User: How does this antibody Fv sit on its target, a DUF4258 domain-containing protein from the Microgenomates group?

Target: MPRYVYTLHAQLKLKKESAAKLGINKIKIEKIIQYPEALDESEKPVIIAIGKLTETLSLNVPYRKVKDKVRIITFYPARRGRYESKILSGR

Starting design: VH: EVQLQQSGAELVRAGSSVKMSCKASGYTFTDHYMNWVKQRPGQGLEWIGYINADDGDTKYNEKFKGKTTLTVDKSSSTAYMQLRSLTSEDSAVYFCARMFGRDPLFLFTYWGQGTTLTVSS VL: DIQMTQTTSSLSASLGDRVTISCRASQDIEGSLNWYQQKPDGTVKLLIYYADLLQSGVPSRFSGSGSGTDYSLTISNLEQEDIATYFCQQSSSGPATFGGGTKLEIK

Here is the predicted structure of the unmutated complex.
Amino acid sequence: MPRYVYTLHAQLKLKKESAAKLGINKIKIEKIIQYPEALDESEKPVIIAIGKLTETLSLNVPYRKVKDKVRIITFYPARRGRYESKILSGR
Amino acid sequence: EVQLQQSGAELVRAGSSVKMSCKASGYTFTDHYMNWVKQRPGQGLEWIGYINADDGDTKYNEKFKGKTTLTVDKSSSTAYMQLRSLTSEDSAVYFCARMFGRDPLFLFTYWGQGTTLTVSS
Amino acid sequence: DIQMTQTTSSLSASLGDRVTISCRASQDIEGSLNWYQQKPDGTVKLLIYYADLLQSGVPSRFSGSGSGTDYSLTISNLEQEDIATYFCQQSSSGPATFGGGTKLEIK
């Protein structure tokens, strides 16, 4: 398993009540990176992993690999379906 | 490679309007927000607003509401900014800037070369 | 709106020097701080995002640091191509706002 390293921004965001209300934690974030429903590679070397958060929301996780580490830059919810249908057509 | 090519310099009279363009290439235009930024000496950089290139949804800095209209033409991968009722305060360099990712994170990863606007009395 | 302040408007240094440019936010921006370089010809590039992450293609002599309200950009081993104006910008809360810029000159 790779080593996951979170930015200060991402660490602080994980402590917020809004993250807890949506069930966002490190386990969810890391699982989405390992088993994404889709990837947005338009910002290489940053990759945005996209996975299910709720029936109406996806969780987007921008990250980059540096040596043997995966650096989590941030995370944010977005409307489900916006990315899944467009990523395949935009590639 | 991502490129944002802006239209040429404009010299216009006070009271008139101007429309400048930002042509995008090297990425899927409809997947990103396009932003506009004003630069005047002494006032630094000011964010004007963004437009979602997919559905045309806009958000404006309150300072620029009523002054500015943002539009896109998906078929030409071009974003436009119109400024109305021009005064000398509108003389500046205007940049388009593509936002990181598919949501409005306000991280401007690629910038156009700028369009200089000079408003004459 | 979050006000971003760069109190040093211009700075002179010699080739090979280490230079630090400061940026202060009017409130805690929790590391949501980006740095941009504007060359004399007017072109603008992203250098640093989320306080300390280096954009692809930016030399490693550039680094960022800070937290809370206080942030800085450091350029080590200053080179001629580093003549530019440097702007900070917060992305914590809309509208996005920029510092007034710090013009770097090489003597």
């Amino acid at each position: 398993m790779p080593r996951y390293v979170y930015t200060l921004h991402a660490q602080l965001k994980l402590k917020k009540e809004s993250a807890a209300k949506l069930g966002i934690n490190k386990i969810k974030i890391e699982k989405i990176i390992q088993y994404p429903e889709a990837l947005d590679e338009s910002e290489k070397p940053v990759i945005i992993a996209i996975g299910k958060l709720t029936e109406t929301l996806s969780l987007n996780v921008p990250y980059r690999k540096v040596k043997d580490k995966v650096r989590i830059i941030t995370f944010y919810p977005a409307r489900r379906g916006r990315y899944e249908s467009k990523i395949l057509s935009g590639r | 490679e991502v490129q944002l090519q802006q239209s040429g310099a404009e010299l216009v009279r006070a009271g008139s309007s101007v429309k400048m363009s930002c042509k995008a290439s090297g990425y899927t235009f409809t997947d990103h927000y396009m932003n506009w930024v004003k630069q005047r000496p002494g006032q630094g950089l000011e964010w004007i607003g963004y437009i979602n290139a997919d559905d045309g949804d806009t958000k404006y800095n309150e300072k620029f509401k009523g002054k500015t209209t943002l539009t896109v033409d998906k078929s030409s991968s071009t974003a436009y900014m119109q400024l109305r009722s021009l005064t000398s305060e509108d003389s500046a360099v205007y940049f388009c800037a593509r936002m990181f990712g598919r949501d409005p994170l306000f991280l401007f990863t690629y910038w156009g070369q700028g369009t200089t606007l000079t408003v004459s009395s | 709106d979050i006000q971003m302040t760069q109190t040093t408007s211009s700075l002179s240094a010699s080739l090979g020097d280490r230079v630090t440019i400061s940026c202060r936010a009017s409130q805690d921006i929790e590391g949501s701080l980006n740095w941009y370089q504007q060359k004399p010809d007017g072109t603008v590039k992203l250098l640093i995002y989320y306080a300390d992450l280096l954009q692809s293609g930016v030399p490693s002599r550039f680094s960022g640091s800070g937290s809370g309200t206080d942030y800085s950009l450091t350029i080590s081993n200053l080179e001629q191509e580093d003549i530019a104006t440097y702007f900070c910008q917060q992305s914590s809360s809309g509208p996005a706002t920029f510092g007034g810029g710090t013009k770097l000159e090489i003597k």

Advisor: Numbering sequentially along each chain, heavy CDR-H3 lies against target Asp40, Glu43, Ile48, Tyr76 and Tyr83. The light chain covers the target's His9 helix, Arg64 and Ile73. All structures and binding effects here are computed, not measured. This design is the first reference, and any candidate that beats it takes over.

User: Does the Fv bind better with heavy p.Arg98Tyr and light p.Leu54Ser?

Advisor: No, the prediction is far worse. Heavy Arg98 in CDR-H3 forms a salt bridge with target Glu43, and light Leu54 in CDR-L2 makes a backbone hydrogen bond to target Arg64. The candidate has no reliable pose. Losing the charge pair may matter, but the two replacements cannot be separated.

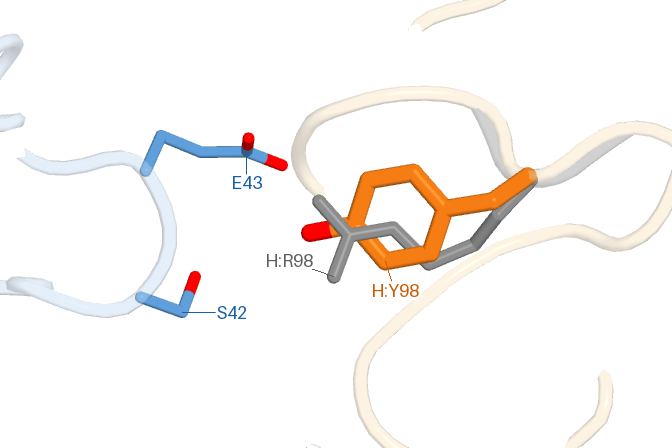
Heavy p.Arg98Tyr overlaid on the earlier pose near target Ser42 and Glu43, with the old side chain gray, the new orange and the target blue. Here and below, any dashes link polar atoms that lie close in one sampled model; the text goes by what most predictions agree on, which may be fewer bonds.

User: Characterise the outcome of heavy p.Leu105Ser.

Advisor: Predicted binding is impaired. This CDR-H3 leucine rests against target Tyr76, whereas serine only grazes target Arg91. A small polar group probably leaves the ring uncovered.

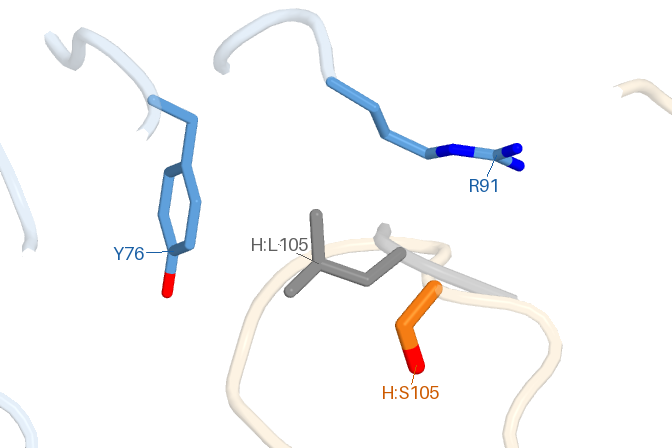
Heavy p.Leu105Ser with target Tyr76 and Arg91.

User: If the reference acquires heavy p.Thr28Leu, which way would binding move?

Advisor: Probably nowhere, in the model. Neither residue keeps a target contact from this CDR-H1 position, so the reference stands.

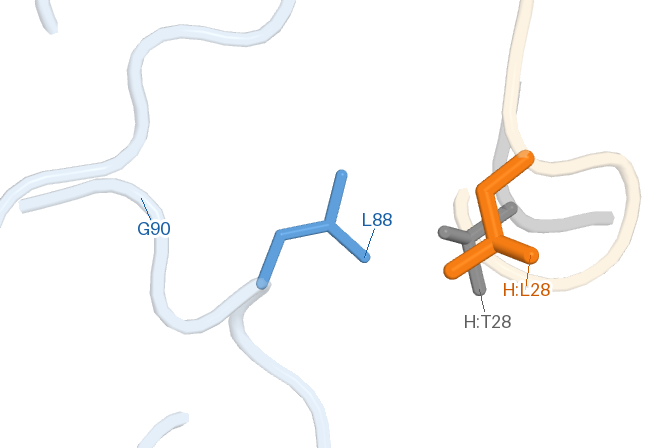
Heavy p.Thr28Leu near target Leu88 and Gly90.

User: Is heavy p.Asp54Ile tolerated without loss of affinity?

Advisor: Yes, and predicted affinity even improves, making this the reference. The CDR-H2 aspartate pairs with target Lys86, while isoleucine has no lasting contact. That salt bridge appears dispensable, though the contacts do not explain the gain.

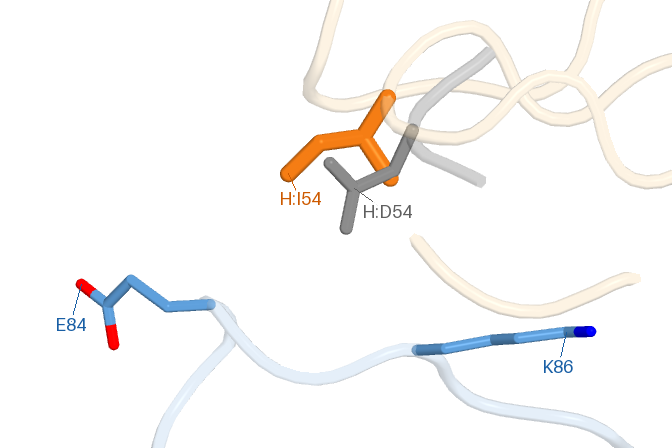
Heavy p.Asp54Ile near target Glu84 and Lys86.

User: Does heavy p.Gly101His give better binding?

Advisor: No, it is predicted to be far worse. This CDR-H3 glycine hydrogen-bonds to target Glu43 through its backbone. Histidine instead bonds to target Asp40 and Tyr76 and touches Ile48 and Tyr83, while light Ser56 loses target Pro45. Making room for the ring may shift the Fv.

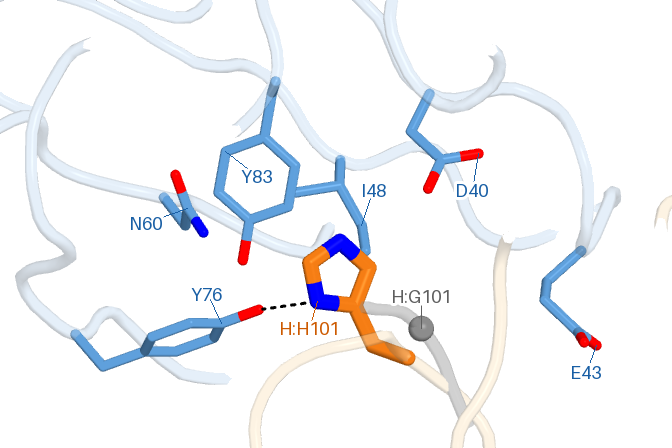
Heavy p.Gly101His among target Asp40, Glu43, Ile48, Asn60, Tyr76 and Tyr83.

User: What is the effect of heavy p.Gly101Leu with light p.Leu53Gly?

Advisor: Modelled binding is severely impaired, with no dependable pose. Leucine may crowd the glycine's approach to target Glu43, while CDR-L2 loses a side chain lying against target Thr7, Arg71 and Ile73. Either could be responsible.

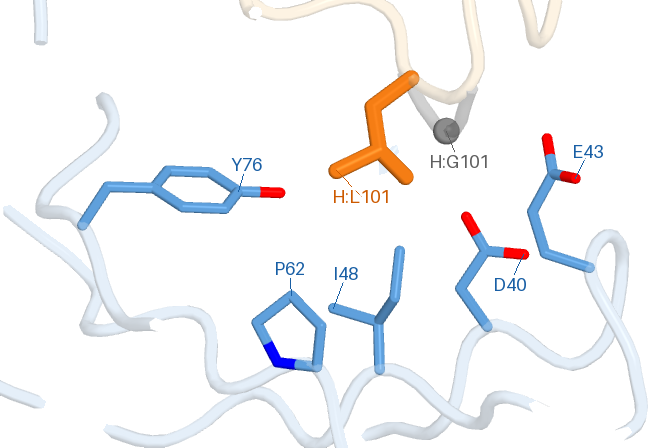
Heavy p.Gly101Leu overlaid on the earlier pose near target Asp40, Glu43, Ile48, Pro62 and Tyr76.

User: Where would light p.Tyr50Lys send binding?

Advisor: Steeply downward, the model suggests. The CDR-L2 tyrosine lies across target His9, Ile73 and Thr74, and lysine yields no trustworthy pose. A flexible, charged chain seems a poor substitute for that broad ring.

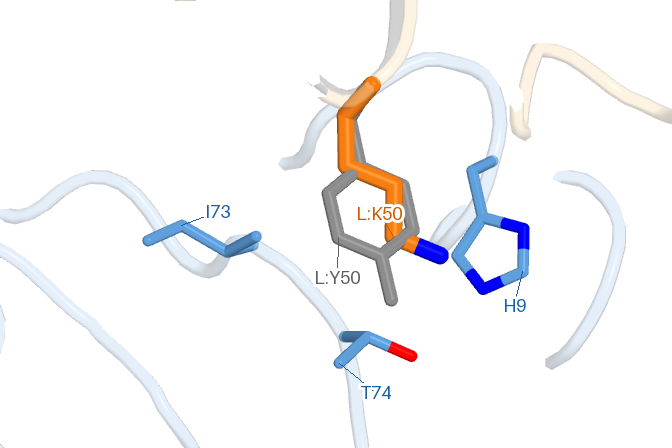
Light p.Tyr50Lys overlaid on the earlier pose near target His9, Ile73 and Thr74.

User: Is heavy p.Leu105Trp tolerated?

Advisor: No, much of the predicted affinity is lost. Tryptophan keeps leucine's contact with target Tyr76, hydrogen-bonds to it, and reaches target Ile48, Pro62 and Thr74. However, heavy Phe100 loses Ile48 and Pro62, and light Glu30 loses target Leu12. Tryptophan apparently displaces its neighbour; with serine also worse, a medium size seems to fit.

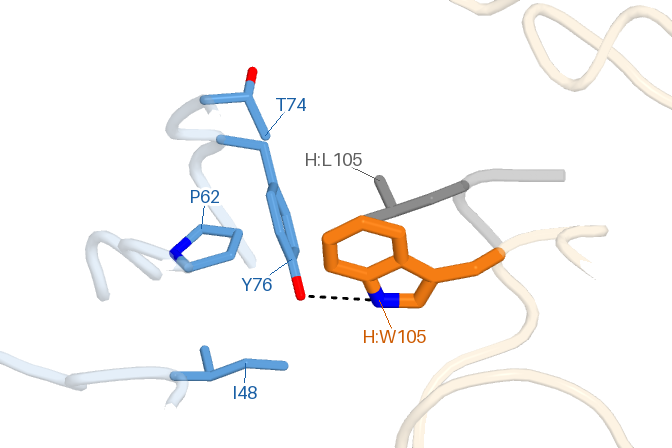
Heavy p.Leu105Trp with target Ile48, Pro62, Thr74 and Tyr76.

User: Is binding better with heavy p.Tyr33Asp?

Advisor: No, it is predicted to be worse. Neither CDR-H1 residue steadily touches the target, yet light Glu30 loses target Leu12 and light Tyr49 loses its hydrogen bond to target Arg64. The effect looks indirect, perhaps through loop support.

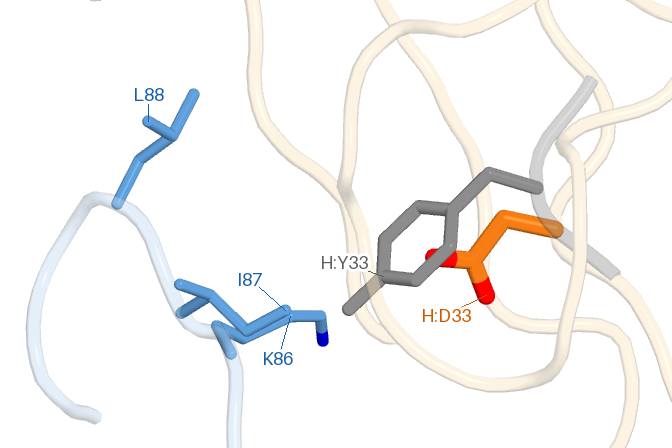
Heavy p.Tyr33Asp near target Lys86, Ile87 and Leu88.

User: Describe the outcome of light p.Leu53Phe.

Advisor: Computed binding is impaired. Phenylalanine keeps target Arg71 and Ile73 but trades Thr7 for Arg64. Light Tyr49 and Leu54 both lose hydrogen bonds to Arg64, and light Glu30 loses target Leu12. The ring may intrude on its neighbours' partner.

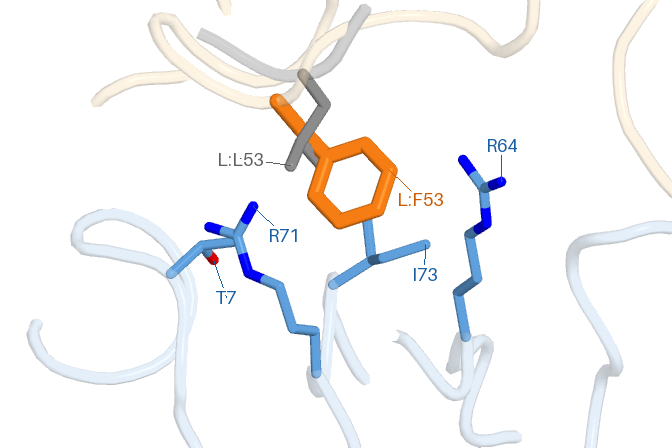
Light p.Leu53Phe with target Thr7, Arg64, Arg71 and Ile73.

User: Which way would binding go with heavy p.Arg102Ile?

Advisor: Far downward, according to the prediction. The CDR-H3 arginine leans on target Tyr83, whereas isoleucine meets target Arg82. Light Tyr49 gains target Val46, but heavy Asp103 loses its bond to target Tyr76 and light Ser56 loses target Pro45. A short, branched side chain seems to reseat the Fv.

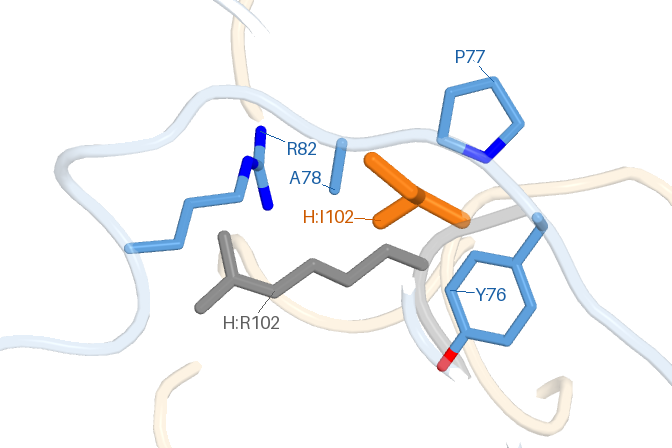
Heavy p.Arg102Ile, with the old binder overlaid on the new pose, near target Tyr76, Pro77, Ala78 and Arg82.

User: Does affinity survive heavy p.Phe100Gln?

Advisor: No, predicted affinity drops sharply. This CDR-H3 ring nestles among target Glu43, Val46, Ile48 and Pro62, and glutamine gives no convincing pose. A polar amide probably suits this largely hydrophobic patch poorly.

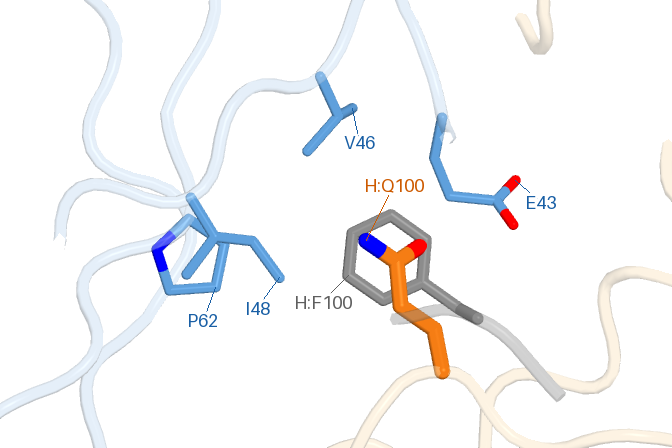
Heavy p.Phe100Gln with target Glu43, Val46, Ile48 and Pro62.

User: Does heavy p.Arg98Asn improve binding?

Advisor: No, the prediction is far worse, without a settled pose. Short, neutral asparagine cannot reproduce the salt bridge to target Glu43. This candidate isolates the position, suggesting that arginine's charge and reach matter.

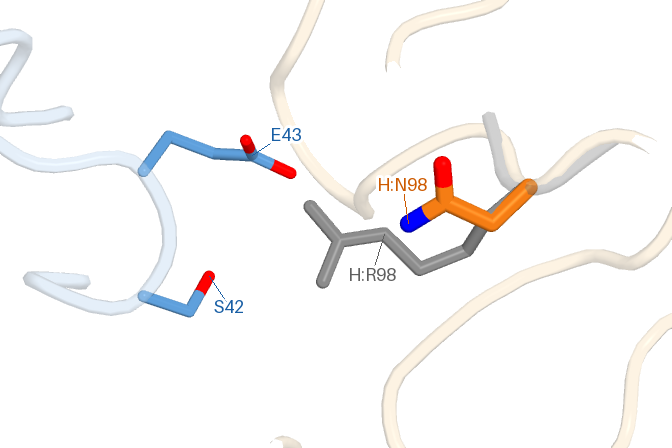
Heavy p.Arg98Asn overlaid on the earlier pose near target Ser42 and Glu43.

User: Characterise the outcome of light p.Asp52Glu.

Advisor: Predicted binding improves, and this becomes the reference. The CDR-L2 aspartate, paired with target Arg71 at the start, has no steady partner by this stage. Glutamate touches target Thr7 and hydrogen-bonds to the Leu8 backbone, so one extra methylene plausibly supplies the reach.

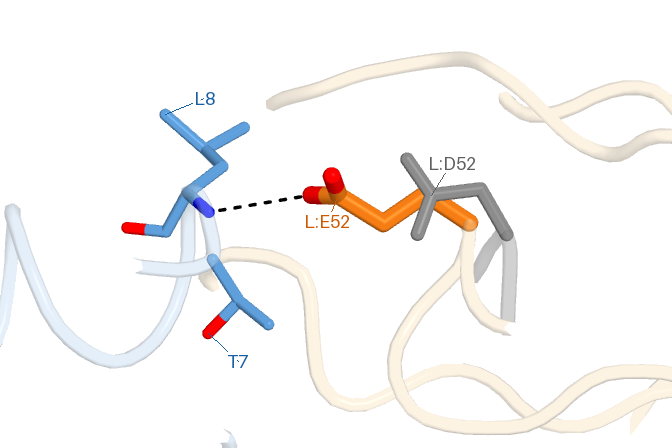
Light p.Asp52Glu with target Thr7 and Leu8.

User: If the reference acquires heavy p.Asp31Trp, how would binding move?

Advisor: It stays about flat in the model, so the replacement is not kept. The CDR-H1 aspartate just brushes target Lys86. Tryptophan settles against target Ser42 and Ile87, but heavy Arg102 loses a salt bridge to target Asp40, possibly cancelling the gain.

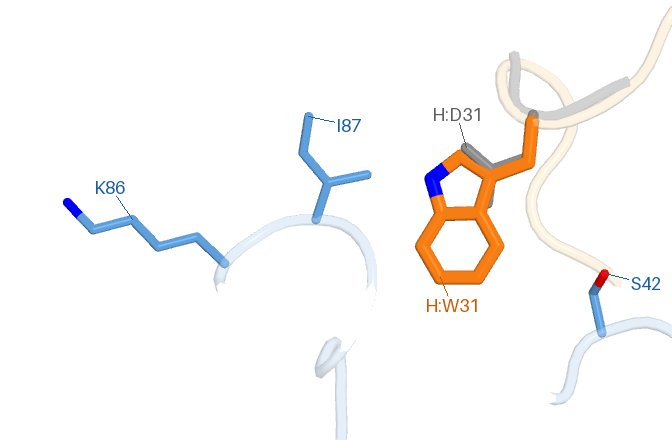
Heavy p.Asp31Trp with target Ser42, Lys86 and Ile87.

User: Are heavy p.His32Lys and p.Asp103Tyr tolerated together?

Advisor: Yes, predicted affinity even rises, and both enter the reference. In CDR-H1, histidine skims target Ser42 and Glu43, whereas lysine hydrogen-bonds to the first and forms a salt bridge with the second. Tyr103 keeps the packing against target Tyr76 but gives up aspartate's hydrogen bonds to target Asn60, Tyr76 and Tyr83 and its salt bridge to Arg82. Heavy Arg102's backbone bond moves from Arg82 to Tyr83. The new charge pair may help, but neither replacement is isolated.

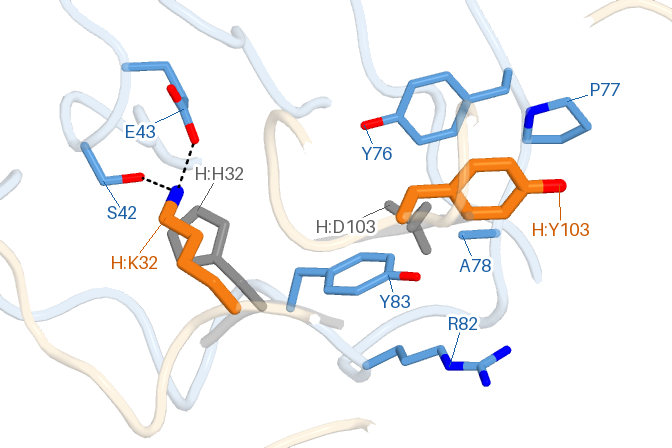
Heavy p.Asp103Tyr and p.His32Lys with target Ser42, Glu43, Tyr76, Pro77, Ala78, Arg82 and Tyr83.

User: Is binding better with heavy p.Lys32Gln and p.Tyr103Asp?

Advisor: No, it is predicted to be far worse. Glutamine keeps the bond to target Ser42 but loses the Glu43 salt bridge. Aspartate still touches target Tyr76 and regains polar links to Tyr76, Tyr83 and Arg82. These evidently do not compensate, though each replacement's share is unknown.

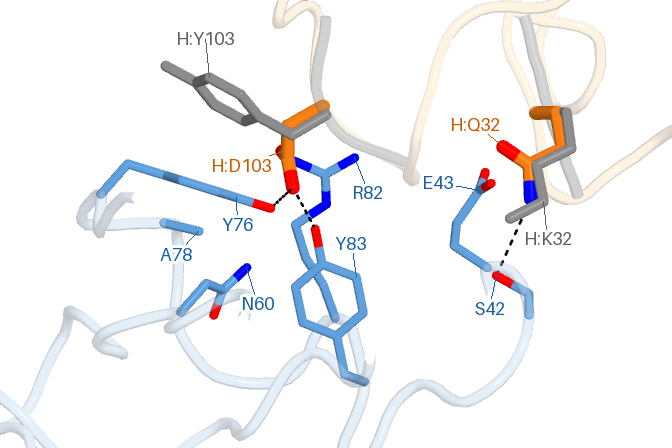
Heavy p.Tyr103Asp and p.Lys32Gln with target Ser42, Glu43, Asn60, Tyr76, Ala78, Arg82 and Tyr83.

User: Which design is best overall?

Advisor: The one carrying heavy p.His32Lys, p.Asp54Ile and p.Asp103Tyr with light p.Asp52Glu. It has a confidently modelled interface and is predicted to bind far better than the start.

Final design: VH: EVQLQQSGAELVRAGSSVKMSCKASGYTFTDKYMNWVKQRPGQGLEWIGYINAIDGDTKYNEKFKGKTTLTVDKSSSTAYMQLRSLTSEDSAVYFCARMFGRYPLFLFTYWGQGTTLTVSS VL: DIQMTQTTSSLSASLGDRVTISCRASQDIEGSLNWYQQKPDGTVKLLIYYAELLQSGVPSRFSGSGSGTDYSLTISNLEQEDIATYFCQQSSSGPATFGGGTKLEIK

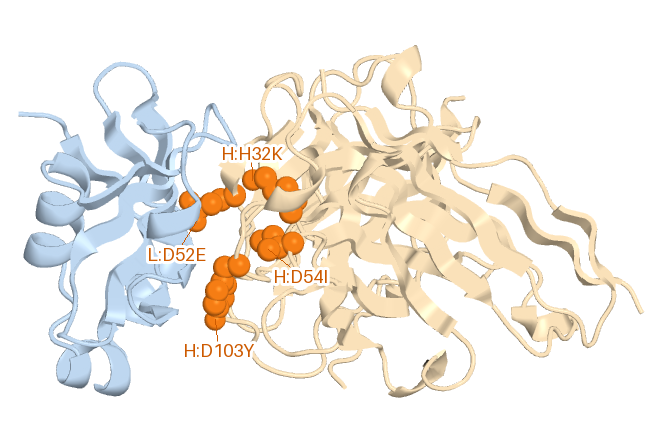
The final complex, with the target pale blue, the binder pale orange and side chains differing from the start as orange spheres.

User: What does this target want from a binder?

Advisor: The predictions favor positive charge around target Glu43, from heavy Arg98 and possibly Lys32, with heavy Gly101 left small. They favor heavy Phe100 on the hydrophobic Val46, Ile48 and Pro62 patch, and the long heavy Arg102 beside target Asp40 and Tyr83. Target Tyr76 suits the medium-sized heavy Leu105, alongside Tyr103, which gains only in combination with Lys32.

On the light chain, they favor aromatic Tyr50 over target His9 and Ile73, compact Leu53 beside it, and Glu52 reaching target Thr7 and Leu8. They disfavor stripping these anchors, swapping heavy Tyr33 for aspartate, or adding bulk at heavy 101, heavy 105 or light 53, where new contacts come at the expense of existing ones.